Scientist: The target is large ribosomal subunit protein bL21: MYAVVDIKGFQYKCEAGKSLVIPRVAEAEVGDKIVFENVLLISENGAAQVGQPTVKGAKVETTVIAHGKGDKVIHYRKYRRKGFQKKKGHRQPFTEVEVTAITK

The starting nanobody, numbered sequentially along its chain, is: EVQLVESGGGLVQPGGSLRLSCAASGRTSDIALMAWFRQAPGQEREFVAGIAWYIGIILYADSVRGRFTNSRDNSKNTLYLQMNSLRAEDTAVYYCAAGRPSRGGGLKSLESYDYWGQGTLVTVSS

Predicted structure:
């Protein structure tokens, strides 16, 4: 079973027991247990429940593992610059979360 | 410019349930965060549960996680707190708070919130 959530304009596949790196969530701290409500679909055993625009009552529970800045890129943006380096210290802020449960 | 009105407090026995409501009115398009805080006599205000409104994330204090459920009704600009399995230590005045996007800060920080309700008393007593 997996869910797809919308987080800050990007879609992420979420599965219990797996982690993902997302854009920095400044609203939470490491160790916080946060719940995502913007679930776009849930897929279980080849059957999908698709939201309009979200699946009502669906939630993805996570634990914040880390915040940081770095080169971890989970999505490629369509207009990624090539051949240029950012100034030292200008890295993409990120948050790593572990998915603990998917509720429908 | 934003007004917050809490309701639903009262007296309940341990193990019981209450549902608090916080209705927001006025310039509600300015709200980015909404949360419940509580204050027991002689204690500092503490975070209970909060929502980052546009992102759709929910955070709970560890002491209430699994017992309290935060939810919202966007059409009514209303934040709800369903409180189950209530304990004596949950006795407090519960405050609804709302913060603008320009404030910055996290859900648990008092300084993230510009607007506060009057509070509603919850008493859990045997």
């Amino acid at each position: 079973m997996y869910a797809v959530v919308d987080i800050k304009g990007f879609q992420y596949k979420c599965e219990a027991g797996k982690s993902l790196v997302i854009p920095r969530v400044a609203e939470a701290e490491v160790g916080d247990k946060i719940v995502f409500e913007n679930v776009l679909l849930i897929s279980e055993n080849g059957a999908a429940q698709v939201g309009q625009p979200t699946v009502k009552g669906a939630k993805v529970e996570t634990t914040v593992i880390a915040h940081g800045k770095g080169d971890k890129v989970i999505h490629y943006r369509k207009y990624r610059r090539k051949g240029f380096q950012k100034k030292k210290g200008h890295r993409q802020p990120f948050t790593e979360v572990e998915v603990t449960a998917i509720t429908k | 410019e934003v007004q917050l009105v809490e309701s639903g407090g009262g007296l309940v026995q341990p193990g019981g349930s209450l549902r608090l409501s916080c209705a927001a009115s006025g310039r509600t398009s300015d709200i980015a965060l909404m949360a419940w805080f509580r204050q027991a006599p002689g204690q500092e205000r503490e975070f209970v549960a909060g929502i980052a409104w546009y992102i759709g994330i929910i955070l709970y204090a560890d002491s209430v996680r699994g017992r309290f459920t935060n939810s919202r009704d966007n059409s009514k600009n209303t934040l709800y707190l369903q409180m189950n399995s209530l304990r004596a230590e949950d006795t407090a005045v519960y405050y609804c708070a709302a913060g603008r996007p320009s404030r910055g800060g996290g859900l648990k920080s008092l300084e993230s919130y510009d607007y506060w309700g009057q509070g509603t008393l919850v008493t859990v007593s045997s």

Colleague: Every structure and binding outcome here is a computed prediction, and none comes from an experiment.

Scientist: What does A52F/G56R/L59E do in the binder's CDR2?

Colleague: Predicted binding is much weaker. Originally, Ala52 rests against target Glu27, Gly56 shares a backbone hydrogen bond with target Glu37, and Leu59 lies against target Asp32 and Ile34. The mutant cannot be placed reliably, so its contacts are unknown and no single mutation can be blamed.

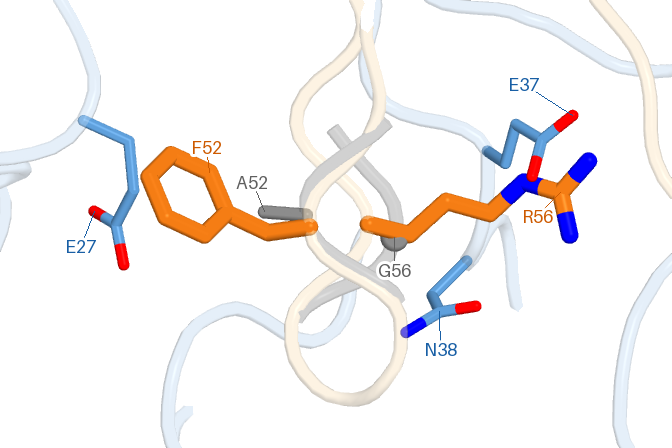
G56R and A52F are overlaid on the parent's pose near target Glu27, Glu37 and Asn38, with old side chains gray, new ones orange and target residues blue. These views use one predicted model apiece and draw its polar contacts as dashes; the text counts only contacts that most of the models share.

Scientist: And A52S/I55A/G56Y, in the same loop?

Colleague: It is a poorer predicted binder, with no dependable pose. Besides altering positions 52 and 56, it trims Ile55, which touches target Lys8 and makes a backbone hydrogen bond to target Asn38. The three effects cannot be separated.

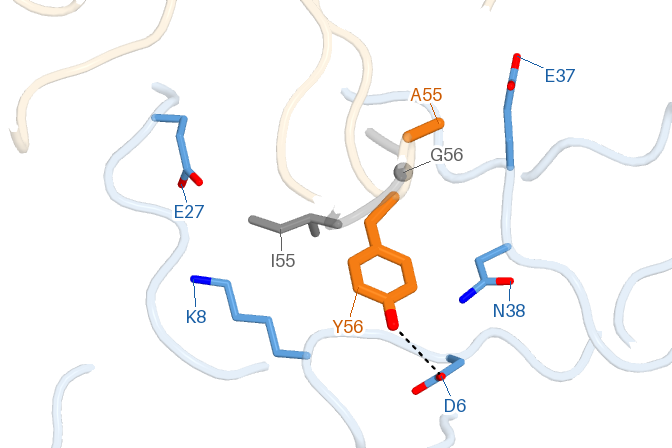
G56Y and I55A appear with target Asp6, Lys8, Glu27, Glu37 and Asn38.

Scientist: What about I55V alone?

Colleague: Predicted binding is reduced. Valine keeps isoleucine's branch next to the backbone but is one carbon smaller, so it may reach target Lys8 less well. The mutant's placement is too uncertain to confirm that.

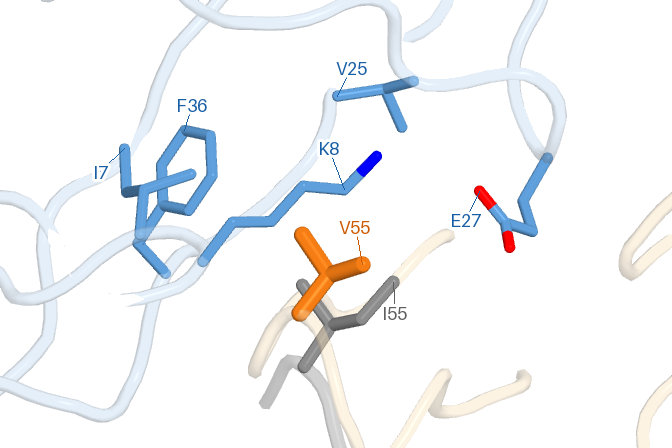
I55V is shown among target Ile7, Lys8, Val25, Glu27 and Phe36.

Scientist: How does L33I/G56A/K108R fare, with one mutation in each CDR?

Colleague: It is predicted to diminish binding greatly, and no clear pose emerges. In the parent sequence, Leu33 only grazes target Glu27, while Lys108 forms salt bridges with target Glu29 and Asp32. Arginine keeps that charge but changes its shape, and alanine adds a methyl where Gly56 meets the target backbone. Any of the three could contribute.

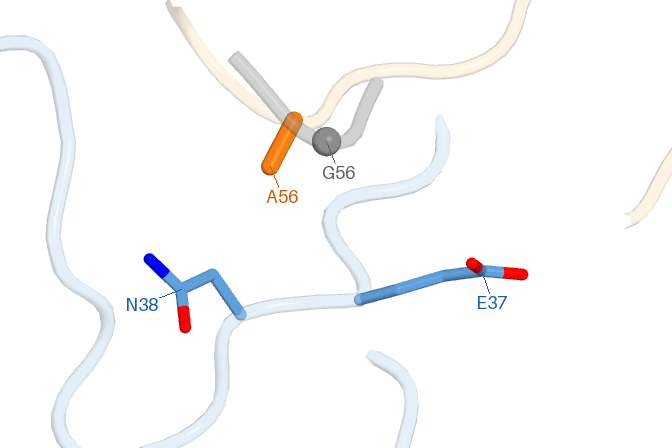
G56A is shown beside target Glu37 and Asn38.

Scientist: What happens with L107R in CDR3?

Colleague: This is a far poorer predicted binder. Leu107 lies against target Glu27, and their backbones share a hydrogen bond. Arginine might seem a natural partner for glutamate, but the mutant has no reliable placement. Leucine's compact, nonpolar shape may matter more here than an opposite charge.

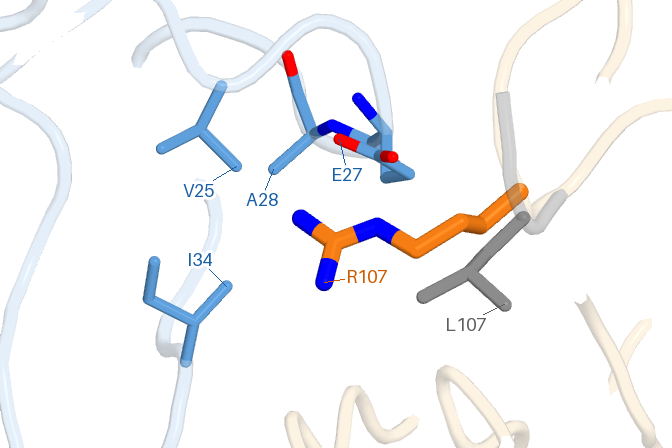
L107R is overlaid on the parent's pose near target Val25, Glu27, Ala28 and Ile34.

Scientist: And A52I in CDR2?

Colleague: Predicted binding is stronger, and this mutant becomes the parent sequence. Ile52 meets target Glu27, as alanine does. The larger side chain plausibly fills more space against the nonpolar stem of that glutamate.

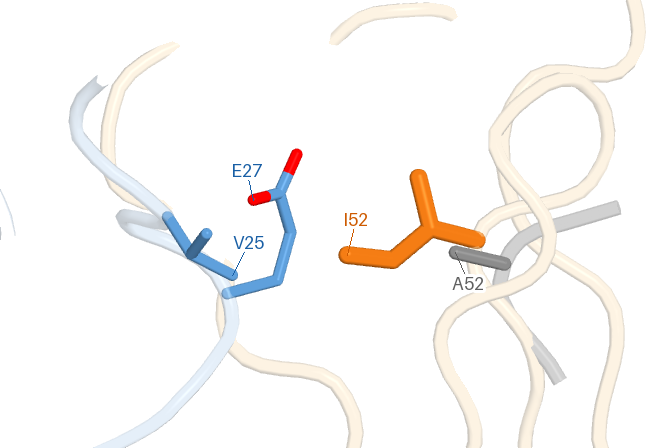
A52I appears beside target Val25 and Glu27.

Scientist: What does I55L do on that background?

Colleague: It is predicted to boost binding, so it joins A52I in the parent sequence. Leu55 retains the contact with target Lys8 and the backbone hydrogen bond to Asn38, while binder Leu107 stops resting against target Glu27. These contacts do not explain the gain, though moving the branch away from the backbone may suit the loop.

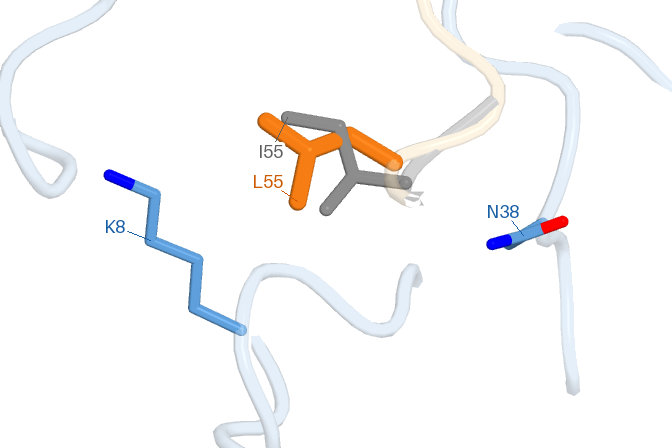
I55L is drawn with target Lys8 and Asn38.

Scientist: How about G56R by itself?

Colleague: Predicted binding is sharply reduced, and the mutant has no trustworthy pose. This time position 56 is isolated. Glycine has no side chain and permits unusual backbone angles, and either property could be what lets it hydrogen-bond to the backbone of target Glu37.

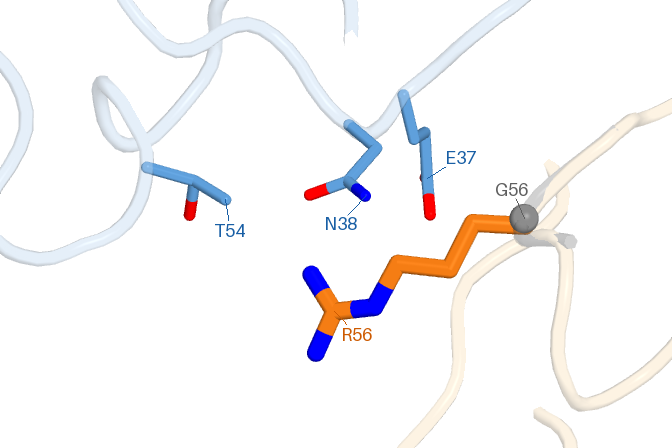
G56R is shown near target Glu37, Asn38 and Thr54.

Scientist: What comes of I52L?

Colleague: It is a much poorer predicted binder. Leu52 still touches target Glu27, so the contacts offer no explanation. Because leucine and isoleucine are isomers, I infer that this site is sensitive to shape as well as to hydrophobic bulk.

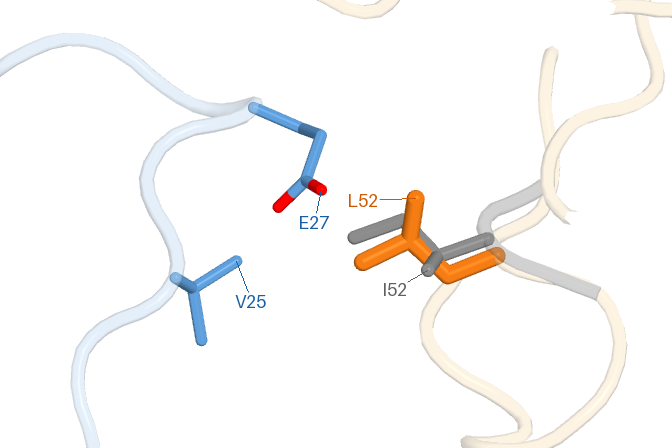
I52L appears with target Val25 and Glu27.

Scientist: And I31L/I52D/G56Y?

Colleague: Predicted binding is far weaker, with no convincing placement. Ile31 in CDR1 has no lasting target contact to lose. Aspartate at 52 could repel target Glu27, and tyrosine at 56 could disturb the backbone pairing with target Glu37, but neither is examined alone.

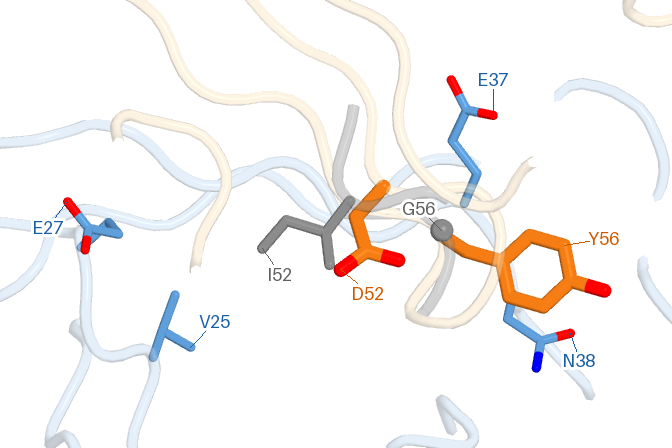
G56Y and I52D are shown with target Val25, Glu27, Glu37 and Asn38.

Scientist: What does I57H/G105R/G106S give?

Colleague: A large reduction in predicted binding, and an unresolved pose. Ile57 in CDR2 sits on a hydrophobic patch of target Val25, Ile34 and Phe36, which the more polar histidine may suit poorly. The two CDR3 glycines only brush target Glu27, but replacing them could also reshape their loop.

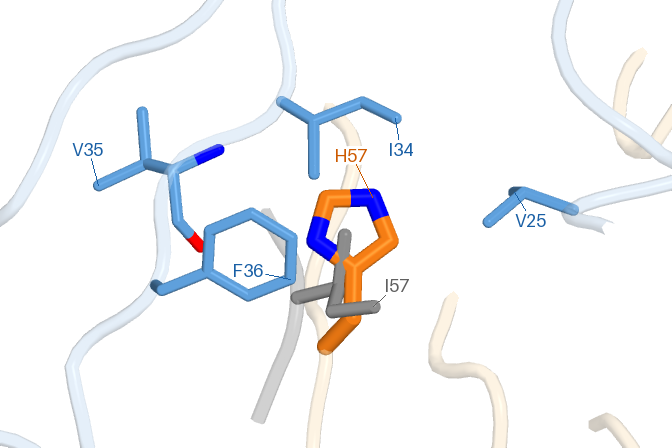
I57H is drawn among target Val25, Ile34, Val35 and Phe36.

Scientist: How does I51M/G56T/I57P compare, all within CDR2?

Colleague: It is a far poorer predicted binder and cannot be positioned with confidence. Ile51 hardly reaches target Glu37, whereas Gly56 and Ile57 lie along the target strand ending at Phe36. Threonine and proline both restrict the backbone and might spoil that fit, though their individual effects are unknown.

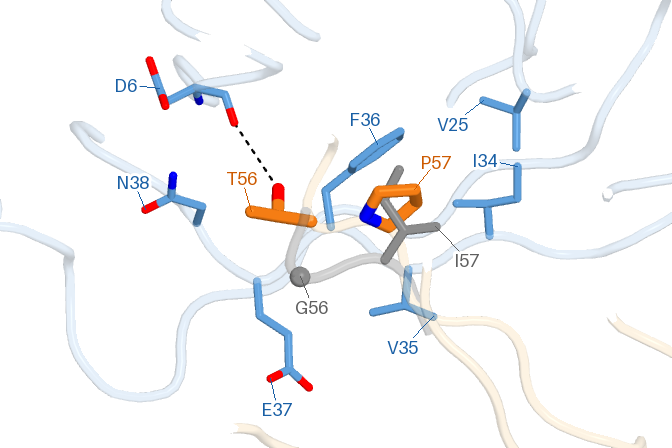
I57P and G56T appear near target Val25 and the stretch from Ile34 to Asn38.

Scientist: What about I52Y?

Colleague: That mutation is predicted to diminish binding severely. No reliable pose shows where the ring goes, but it may be too bulky for the space isoleucine occupies beside target Glu27.

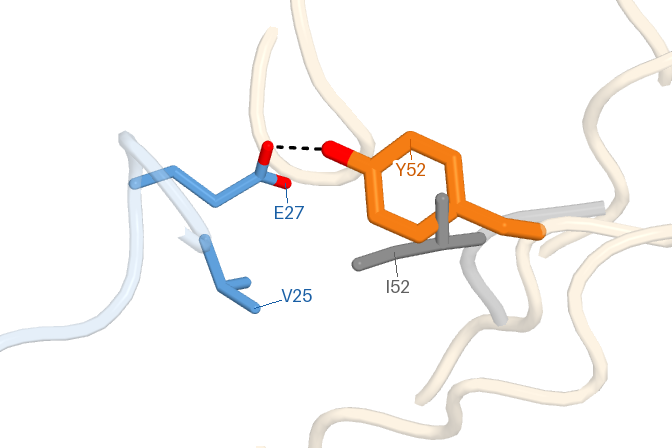
I52Y is shown beside target Val25 and Glu27.

Scientist: And L55D/P101R/G106A, spanning CDR2 and CDR3?

Colleague: Predicted binding is improved, and all three mutations enter the parent sequence. Asp55 keeps leucine's contact with target Lys8 and the backbone hydrogen bond to Asn38, and its negative charge adds a salt bridge to that lysine. Position 101 makes no persistent target contact before or after. Ala106 skims target Glu27 as glycine does, and now Glu29 too. The salt bridge is an appealing explanation, but no mutant isolates it.

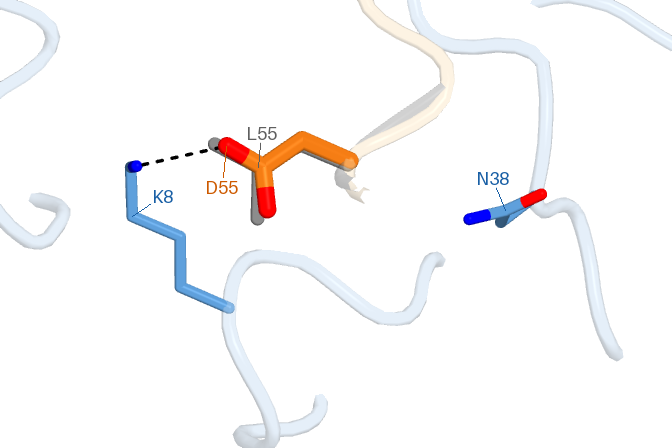
L55D is drawn with target Lys8 and Asn38.

Scientist: What does I52K do?

Colleague: Predicted binding is much weaker, even though Lys52 trades isoleucine's packing for a salt bridge with target Glu27. Other contacts shift: binder Ile57 loses target Ile34, binder Leu59 loses target Asp32, and binder Asp62 approaches that like-charged aspartate. There are gains too, including a backbone hydrogen bond from binder Tyr54 to target Asn38. Apparently the new interactions do not make up for the disturbed packing.

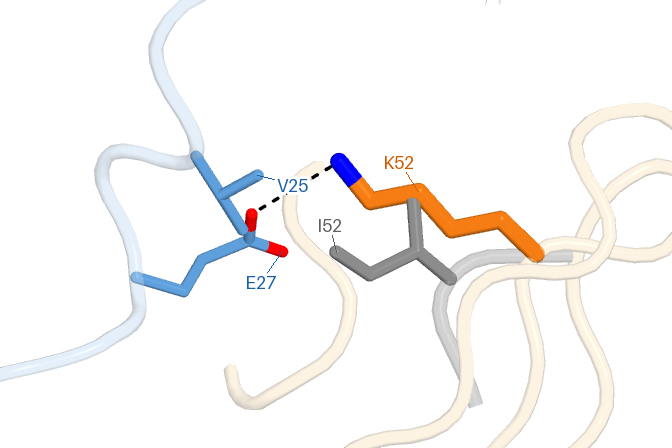
I52K appears beside target Val25 and Glu27.

Scientist: How does L59K fare?

Colleague: It is a much poorer predicted binder, without a dependable pose. Leu59 contacts both Asp32 and Ile34 on the target strand. Lysine could in principle pair with the aspartate, but probably covers the nonpolar isoleucine less well.

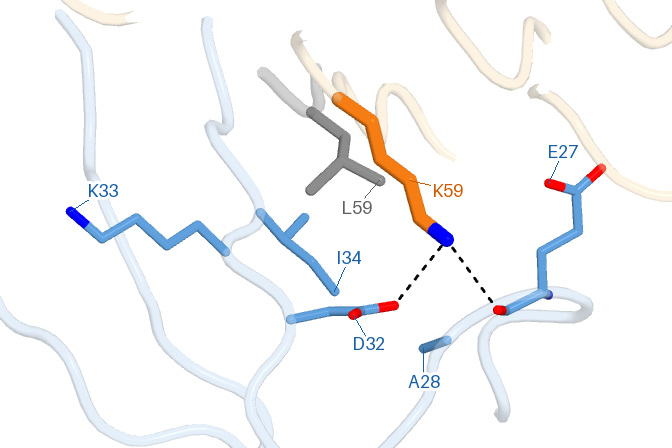
L59K is shown near target Glu27, Ala28, Asp32, Lys33 and Ile34.

Scientist: And I57M?

Colleague: Predicted binding is weaker. Met57 keeps the contacts with target Val25, Ile34 and Phe36 and also reaches Lys8, but binder Lys108 loses its salt bridge to target Glu29. That loss, or methionine's greater flexibility, may outweigh the added contact.

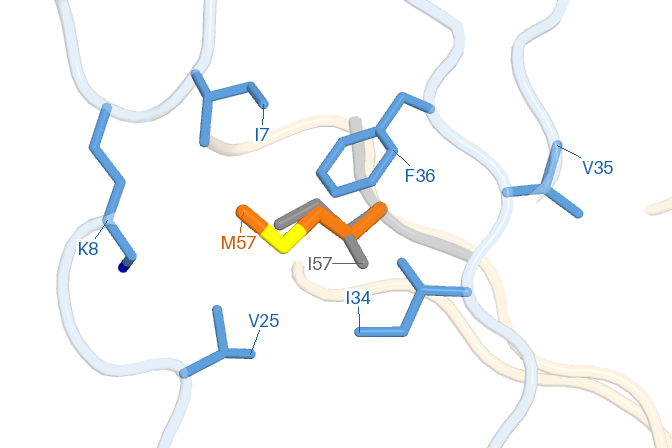
I57M is drawn with target residues including Lys8, Val25, Ile34 and Phe36.

Scientist: What happens with L110E in CDR3?

Colleague: Predicted binding is essentially unchanged, and the parent sequence keeps leucine. Neither side chain makes sustained contact with the target, which may be why the added charge is tolerated.

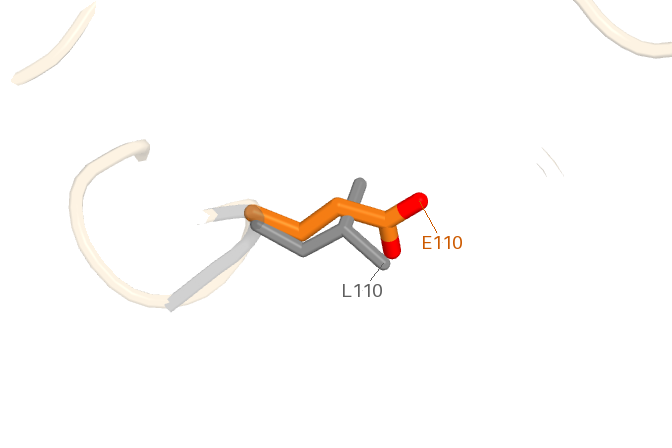
L110E is shown with no target residue close enough to draw.

Scientist: What about A106K?

Colleague: Predicted binding stays about the same, so the mutation is not carried forward. Where alanine only brushes target Glu27 and Glu29, lysine lies against both and hydrogen-bonds to the backbone of target Ala26. However, binder Lys108 loses its salt bridge with Glu29, so the gain and loss may cancel.

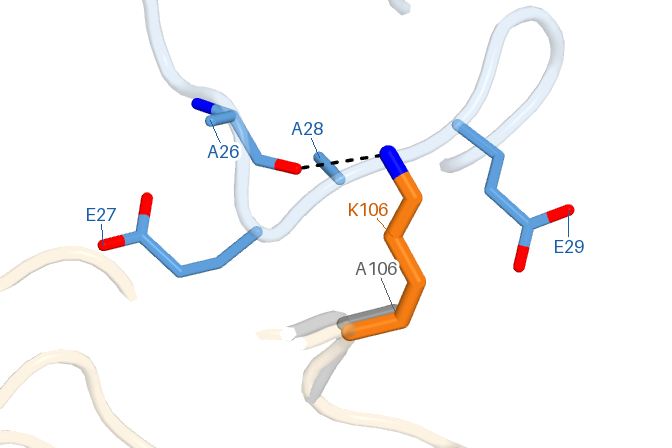
A106K appears with target Ala26, Glu27, Ala28 and Glu29.

Scientist: Which design comes out best overall?

Colleague: The one carrying A52I/I55D/P101R/G106A relative to the start. It is a far better predicted binder than the starting nanobody, and its interface is modelled with confidence. Its sequence is: EVQLVESGGGLVQPGGSLRLSCAASGRTSDIALMAWFRQAPGQEREFVAGIIWYDGIILYADSVRGRFTNSRDNSKNTLYLQMNSLRAEDTAVYYCAAGRRSRGGALKSLESYDYWGQGTLVTVSS

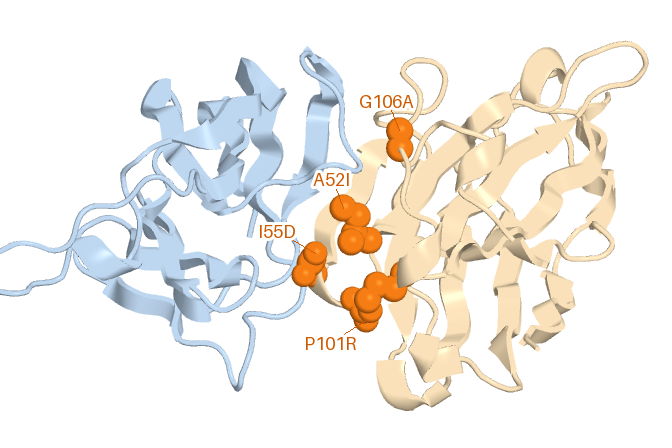
The whole final complex shows the target in pale blue and the binder in pale orange, with side chains that differ from the start as orange spheres.

Scientist: So what does this target want from a binder?

Colleague: The predictions favor a CDR2 that runs along the target strand, with binder Gly56 and Ile58 hydrogen-bonded to the backbone of target Glu37 and Val35. Around that pairing they favor nonpolar side chains of particular shapes: Ile52 against target Glu27, Ile57 on target Val25, Ile34 and Phe36, and Leu59 over target Asp32 and Ile34. From CDR3, Leu107 adds packing and a backbone hydrogen bond at target Glu27.

Salt bridges complete the modelled interface, joining binder Asp55 to target Lys8, framework Arg72 to target Glu37, and binder Lys108 to target Glu29 and Asp32. At 55, leucine is favored over isoleucine and valine, while aspartate is supported only in company with P101R/G106A.

The predictions argue against replacing Gly56, although only arginine is examined alone there. They also disfavor leucine or tyrosine at 52 and methionine at 57. Above all, they discourage trading the nonpolar residues at 52, 59 or 107 for a positive charge just because an acidic target residue is nearby.